A binding site built from β-strands and their flanking loops poses an awkward chemical problem. Nonpolar side chains lie among charges and exposed backbone groups, so a binder must cover the greasy parts without leaving the polar ones stripped of water and unpaired. Here that surface belonged to the ligand-binding protein SH3 from Eubacteriales, and the binder was an 86-residue minibinder.

The target sequence, possibly one domain of the full protein: MQNFYTVIQQYEDSNPDPIILNTGDVVQLGEEYKEDAAWPNWIRCISKKTGKSGWTPLQILQINGETAVATTNYTAKEMTVTVGDVVTGHHELNGWLWCVRASDKQNGWVPKNCLKLIE

The starting binder: NNLGNIKIEKNVLGYLIALVYLLMRLAKRVEKGDEEAKEKYKRKEKEFIELVKKVAKDNGVTFDEALMKVLLKAKEAFAFVDPFDQ

Modelled complex:
């Protein structure tokens, strides 16, 4: 059973055409944010199947040189939330939580620092 | 269709759904003898009931009709399909 959170800080979706990966998809690797501690586990990927690009967690990639294979389904899709929204949390990666809004079932990544656990 | 006419503000609806799930989880802890859960259950149950009463009053419906709407919405939340499991 999933945990519920209330949104305590608004977040606006900044990713209008997010990368979507299925397990086994091959990506071309791009720039990694090694110099910025805020983004230490993200790498730019380009899906060879779709041509879409986006920031992808290193944890879900099997890297082989300049390419990688997705080890799970993933999307960089974000969700716009406003203060007082209630969401369920499902997966956490690198300070982001994959959420579903209880009122309308919209979904996407939300920064965890925008959320407070309902307990 | 009386249930279709019941309006609940999105933040209130979301919170009511969360309370249904929290109460179910607390009830399991109470069955196991958790005294902290017992007191929390009483507080959250009172809060849930008062919010459902307000929904009923605001919509001109009975408590049971408002409760049924909330429980239906909470059941729909279980129908979520996680794209990461596909």
């Amino acid at each position: 059973m999933q945990n519920f959170y209330t949104v305590i800080q608004q977040y606006e979706d900044s990713n209008p055409d997010p990368i979507i990966l299925n397990t086994g998809d091959v990506v071309q690797l791009g720039e990694e944010y090694k110099e910025d501690a805020a983004w230490p586990n993200w790498i730019r990927c380009i899906s060879k199947k779709t041509g879409k690009s986006g920031w992808t967690p290193l944890q879900i990639l099997q890297i082989n040189g300049e390419t990688a294979v997705a080890t799970t389904n993933y999307t960089a899709k974000e969700m716009t939330v406003t203060v007082g929204d209630v969401v369920t949390g499902h997966h956490e990666l690198n300070g982001w939580l994959w959420c579903v809004r209880a009122s309308d079932k919209q979904n996407g990544w939300v920064p965890k620092n925008c959320l407070k656990l309902i307990e | 269709n009386n249930l279709g006419n019941i309006k609940i503000e999105k933040n209130v609806l979301g919170y009511l759904i969360a309370l249904v799930y929290l109460l179910m989880r607390l009830a399991k802890r109470v069955e196991k003898g958790d005294e902290e859960a017992k007191e929390k259950y009483k507080r959250k149950e009172k809060e849930f009931i008062e919010l459902v009463k307000k929904v009923a009053k605001d919509n001109g419906v009975t408590f049971d009709e408002a409760l049924m709407k909330v429980l239906l919405k909470a059941k729909e939340a279980f129908a979520f399909v996680d794209p990461f499991d596909q």

All structures and effects described here were computed, so each verdict came from a prediction and none from an assay.

At the start, the binder's first helix laid Ile17, Ala18 and Tyr21 against target Phe4 and Tyr15 against target Ile118, while its Lys10 formed a salt bridge with target Asp85. On the third helix, Phe80 covered target His90 and Val100, and in the following loop Phe84 sat among target aromatics. Each variant was made from, and compared with, the best design so far, called the baseline.

The prediction for Phe80Met with Phe84Tyr was essentially unaltered binding. Met80 kept the contact with target Val100 but lost His90, while Tyr84 retained the old ring's neighbours, including target Tyr74, Trp98 and Trp109. The pair seemed to preserve enough nonpolar contact to be tolerated, but it was not kept.

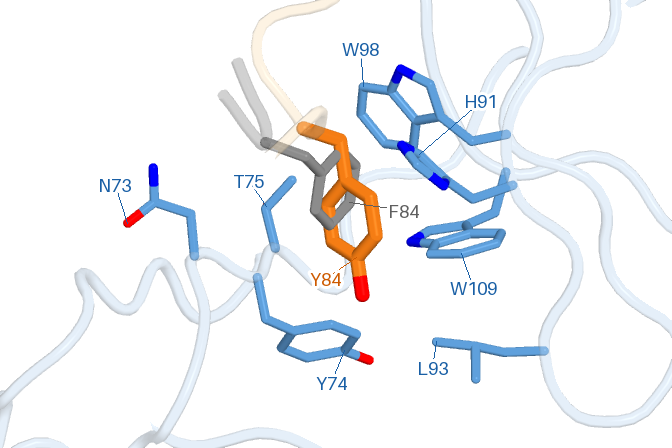
Phe84Tyr, with the old side chain in gray, the new one in orange, and target residues including Tyr74, His91, Trp98 and Trp109 in blue. Throughout, dashed lines are the polar contacts of just the one model drawn; a bond that most other predictions lack is treated as absent in the text.

Carrying Leu13Tyr and Lys40Arg, the binder was predicted to interact more weakly than the baseline. The original residues had only grazed target Ser103 and Glu119, respectively. The variant could not be placed reliably on the target, so its contacts offered no explanation.

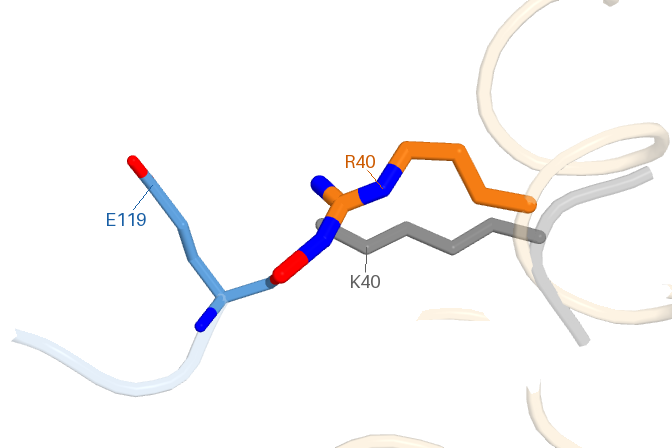
Lys40Arg, shown with target Glu119.

The binder with Lys38Glu and Phe80Tyr was a stronger predicted hit and became the baseline. Position 38, on the second helix, had no persistent target contact before or after. Tyr80 still covered target His90 and Val100 and added a hydrogen bond to Trp98. Tyrosine offers phenylalanine's ring plus a hydroxyl, which made it the likelier contributor, although the swaps were not separated.

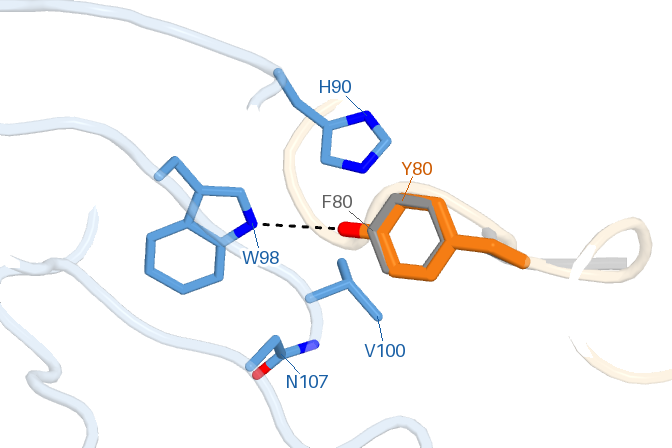
Phe80Tyr among target His90, Trp98, Val100 and Asn107.

Introduced into this binder, Pro83Lys was a setback for predicted binding. The loop proline had brushed target Trp98, whereas lysine found no lasting partner. The binder shifted, and despite new contacts elsewhere, its Tyr80 lost hold of target His90 and Trp98. Proline restricts the backbone, so it may have mattered by positioning its neighbours.

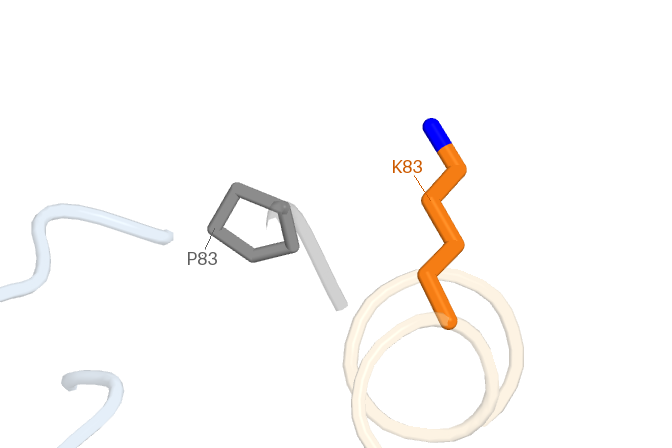
Pro83Lys, with the old binder superimposed on the new pose.

With Lys10Glu and Lys40Arg, the complex was expected to form less readily. Binder Lys10 had made a hydrogen bond to target Thr82 as well as the salt bridge to Asp85. Glutamate lost both and lay against target Ser103, near the like charge of Asp104, and binder Arg25 also lost its hydrogen bond to target Asn3. Position 40 still only skimmed target Glu119, so the charge reversal was the more plausible cause.

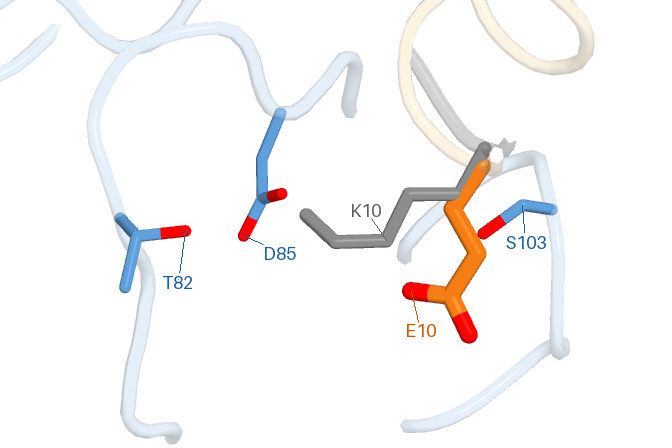
Lys10Glu with target Thr82, Asp85 and Ser103.

For Val30Ala, the model returned about the same binding, and the baseline stood. Neither side chain at this first-helix position engaged the target consistently, so trimming it presumably took nothing from the interface.

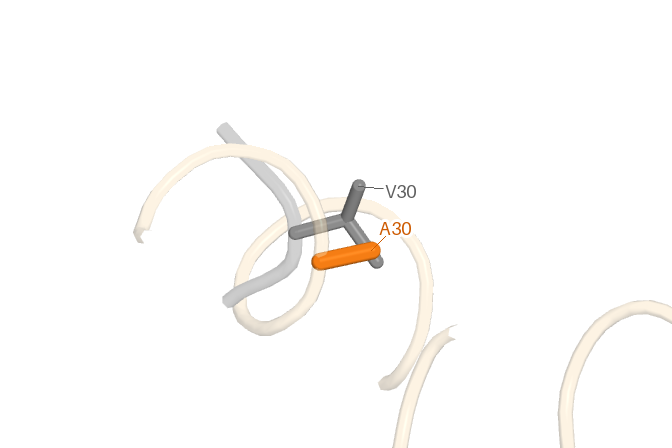
Val30Ala, with no target residue near enough to be drawn.

With Gly14Ala and Tyr15Val in its first helix, the binder formed a far weaker predicted interaction than the baseline. Gly14 had lightly touched target Val86 and Ala102, and Tyr15 had rested on target Ile118. No dependable pose emerged. An added methyl might have crowded the helix's approach, while valine is shorter than tyrosine and less suited to a helix, so either swap could have been responsible.

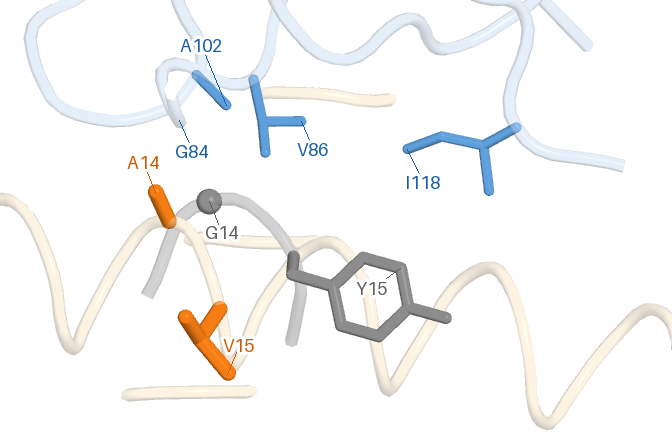
Gly14Ala and Tyr15Val with target Gly84, Val86, Ala102 and Ile118.

The variant with Tyr15Arg and Tyr80Phe was a far weaker computed hit, again without a trustworthy pose. Phenylalanine lacks the hydroxyl available for bonding to target Trp98, but the starting binder had docked with Phe80. Suspicion therefore fell more on Arg15, which put a charge where a ring had covered the nonpolar target Ile118.

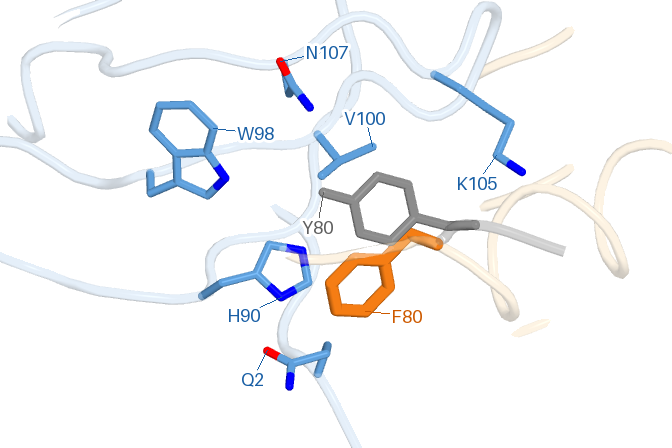
Tyr80Phe with target residues including His90, Trp98 and Val100.

On its own, Ala79Leu was an improvement for predicted binding and was carried forward. Neither residue made steady contact with the target, so the contacts did not explain the gain. Leucine may have steadied the third helix beside binder Tyr80, but that remained a guess.

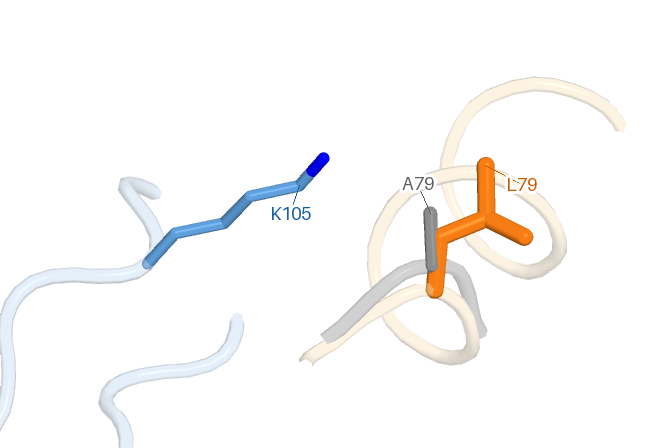
Ala79Leu, shown with target Lys105.

After Tyr80Ala, the complex was predicted to form less readily. Alanine still reached target Val100 but gave up the packing against His90 and the hydrogen bond to Trp98. Because this swap came alone, it showed that the tyrosine side chain contributed in this pose, probably through both ring and hydroxyl.

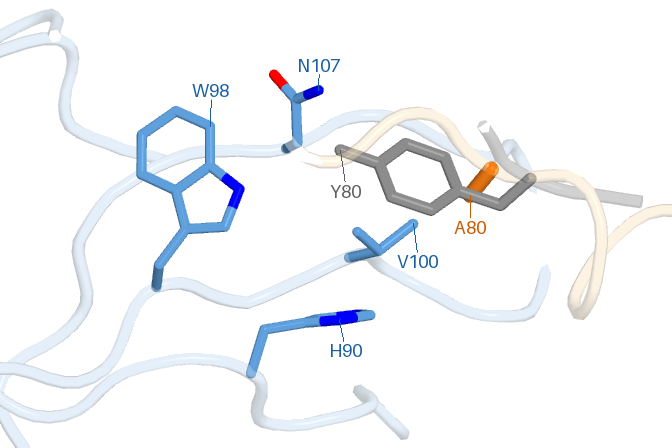
Tyr80Ala with target His90, Trp98, Val100 and Asn107.

The model's verdict on Phe84Ala with Asp85Glu was severely impaired binding. Binder Phe84 had nestled among target Tyr74, His91, Trp98 and Trp109, whereas alanine merely grazed Thr72 and Asn73. The binder's new Glu85 gained only a faint touch on target Asn73, and its Asp82 stopped packing against target His91. Taking the ring out of that aromatic cluster was the likeliest source of the damage.

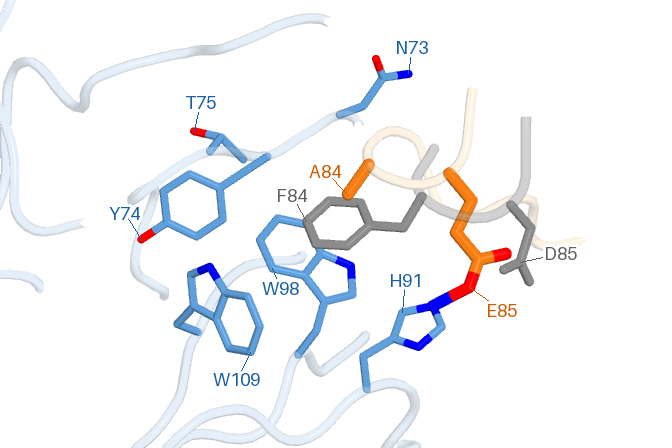
Phe84Ala and Asp85Glu with target residues including Asn73, Tyr74, His91, Trp98 and Trp109.

Bearing Ala66Leu and Asp82Glu, the binder was modelled as interacting far more weakly than the baseline. The longer Glu82 kept its hold on target His91 and also reached His90 and Trp98, but binder Tyr80 lost its hydrogen bond to that tryptophan. Glutamate may have intruded on the tyrosine's site, or Leu66, which made no stable target contact from the third helix, may have disturbed the fold. A residue can gain contacts while the design as a whole loses ground.

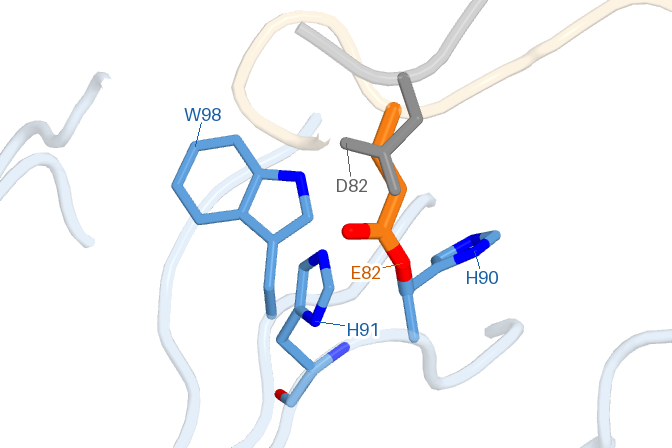
Asp82Glu with target His90, His91 and Trp98.

The binder with Ile17Phe and Ala77Phe was a stronger predicted hit, and both swaps entered the baseline. Phe17 kept isoleucine's partners, target Phe4 and Ala102. On the third helix, Ala77 had scarcely reached the target, but Phe77 spread across its Phe4, Thr88, Val100, Arg101, Ala102 and Lys105. Filling this space over the strands probably helped, though neither swap was tried alone. The pose also shifted: binder Asn11 gained a hydrogen bond to the backbone of target Gly84, and binder Tyr80 left target His90 and Trp98 to lie on Val100 and Lys105.

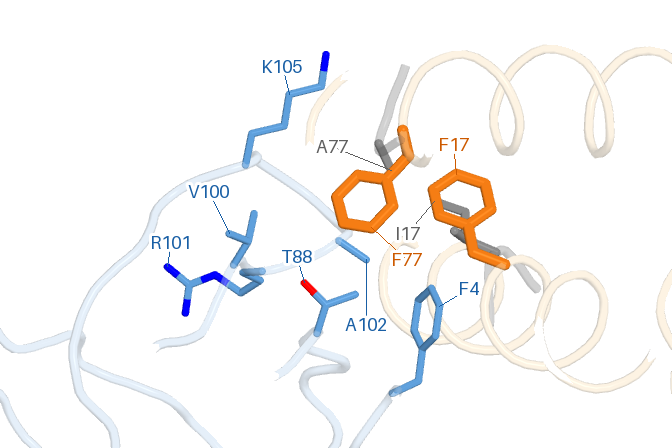
Ala77Phe and Ile17Phe with target Phe4, Thr88, Val100, Arg101, Ala102 and Lys105.

Introduced together, Gly14Met and Phe17Val set predicted binding back. Met14 made fuller contact with target Val86, Ala102 and Ser103, but Val17 no longer held target Phe4 or Ala102. The binder moved, losing the salt bridge from its Glu76 to target Lys105 and the contact of its Phe77 with target Val100. Added bulk at 14, lost reach at 17, or both may have unseated the helix.

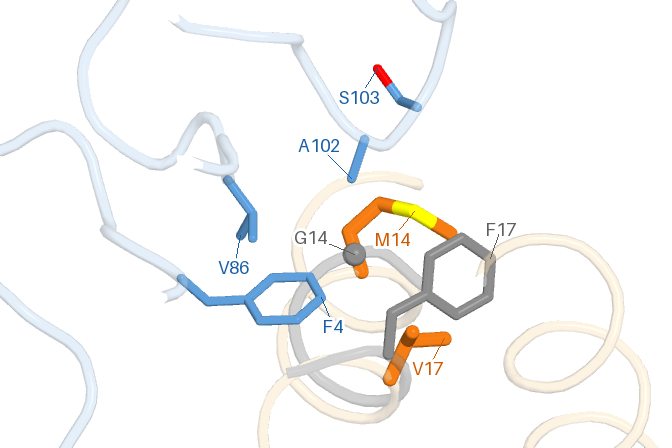
Gly14Met and Phe17Val with target Phe4, Val86, Ala102 and Ser103.

Upon the swaps Tyr15Leu and Tyr80Met, the modelled complex formed far less readily. Met80 kept tyrosine's partners, target Val100 and Lys105, but in a shifted pose Leu15 lay on target Val86 instead of Ile118. Valine, arginine and leucine at 15 had each accompanied a large loss, suggesting a need for tyrosine's ring, although each had come with a second swap.

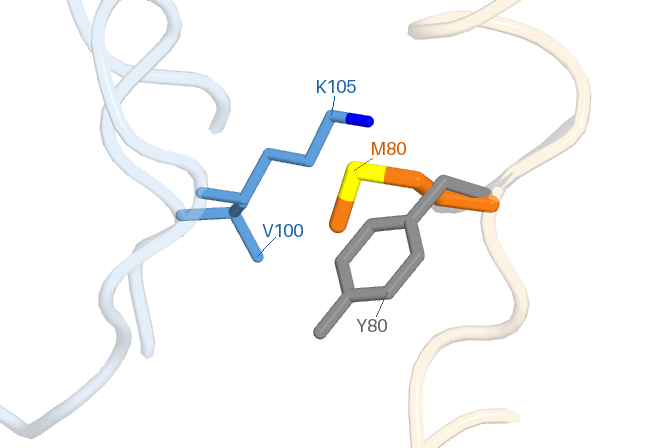
Tyr80Met with target Val100 and Lys105.

The computed result for Phe77Arg was greatly impaired binding. Arginine hydrogen-bonded to target Thr88 and still lay against Val100 and Ala102, but it lost Phe4, Arg101 and Lys105. The pose changed, and the salt bridge from binder Glu76 broke. A flexible cation was apparently a poor substitute for a ring on a largely nonpolar patch bordered by positive residues.

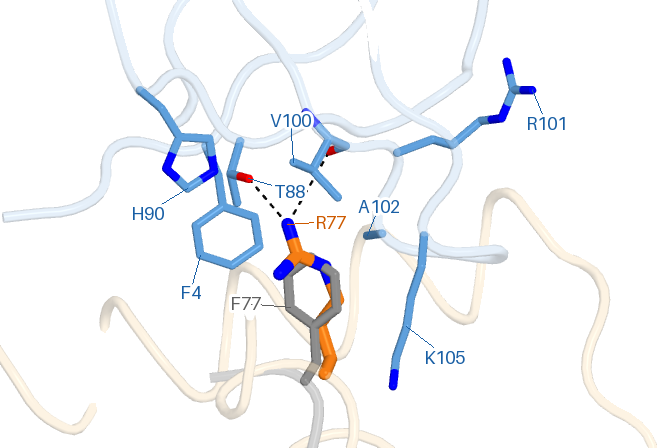
Phe77Arg with target residues including Phe4, Thr88, Val100, Ala102 and Lys105.

Carrying Tyr21His and Asp82Ser, the binder roughly matched the baseline in predicted strength, and neither swap was kept. His21 preserved the packing on target Met1 and Phe4 and the hydrogen bond to the Gln2 backbone, though not the one to Met1. Binder Asp82 by now only brushed target Met1, so serine probably had little to lose, and new loop contacts with target His90 and Val100 may have offset any cost.

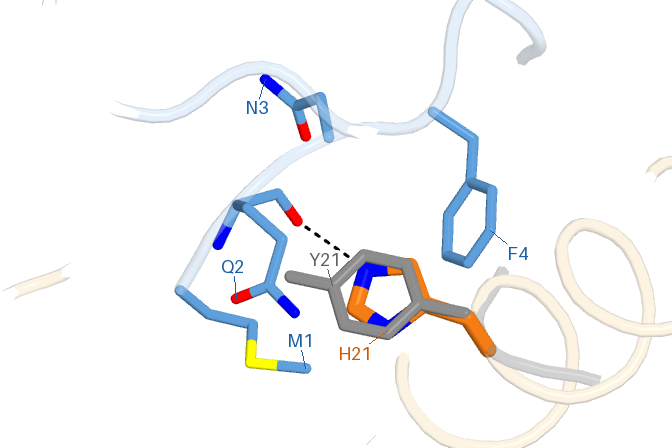
Tyr21His with target Met1, Gln2, Asn3 and Phe4.

In this binder, Tyr80Leu was a neutral change for predicted binding and was not adopted. Leucine kept target Lys105 but lost Val100, and binder Phe77 slipped off that lysine. Tyrosine had already lost its bond to target Trp98 when the pose moved, which may explain why it was now replaceable. What a position needs can depend on the design around it.

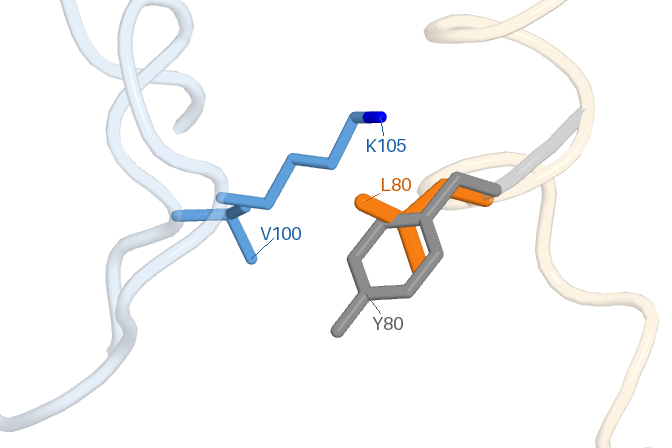
Tyr80Leu with target Val100 and Lys105.

The best design overall combined Ile17Phe, Lys38Glu, Ala77Phe, Ala79Leu and Phe80Tyr. It was predicted to bind far better than the start, with a confidently modelled interface.

Its sequence: NNLGNIKIEKNVLGYLFALVYLLMRLAKRVEKGDEEAEEKYKRKEKEFIELVKKVAKDNGVTFDEALMKVLLKAKEFFLYVDPFDQ

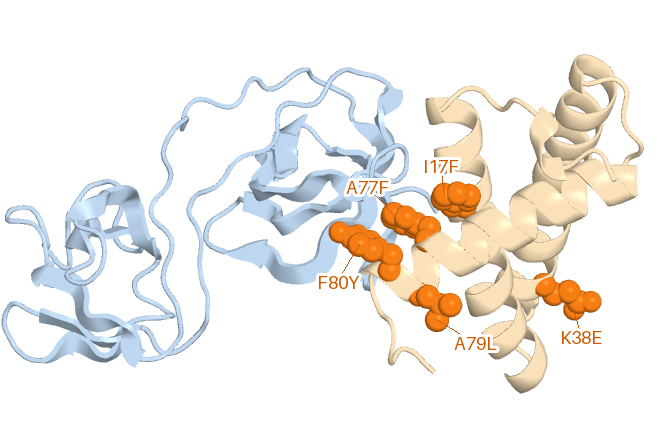
The whole final complex, with the target in pale blue, the binder in pale orange and the side chains that differ from the start as orange spheres.

Taken together, the predictions favored aromatic cover for the target's strand surface around Phe4, Val100 and Ala102, supplied by binder Phe17 and Phe77. Along the first helix they favored keeping Tyr15 against target Ile118 with glycine beside it at 14, lysine over glutamate at 10, and a ring at 21, tyrosine or histidine, able to hydrogen-bond to the target backbone. Polar links edged this core, from binder Asn11, Arg25 and Glu76 to target Gly84, Asn3 and Lys105, respectively. On the third helix, leucine was preferred to alanine at 79, and position 80 suited a large side chain, with leucine matching tyrosine in the final pose. An aromatic at binder 84 appeared important at least in the earlier pose.

The clearest things to avoid, each tested alone, were arginine at 77, alanine at 80 and lysine in place of Pro83. Paired swaps also argued, less directly, against replacing Tyr15, enlarging Gly14, shrinking residue 17, lengthening Asp82 or placing an acid at 10 near the target's aspartates.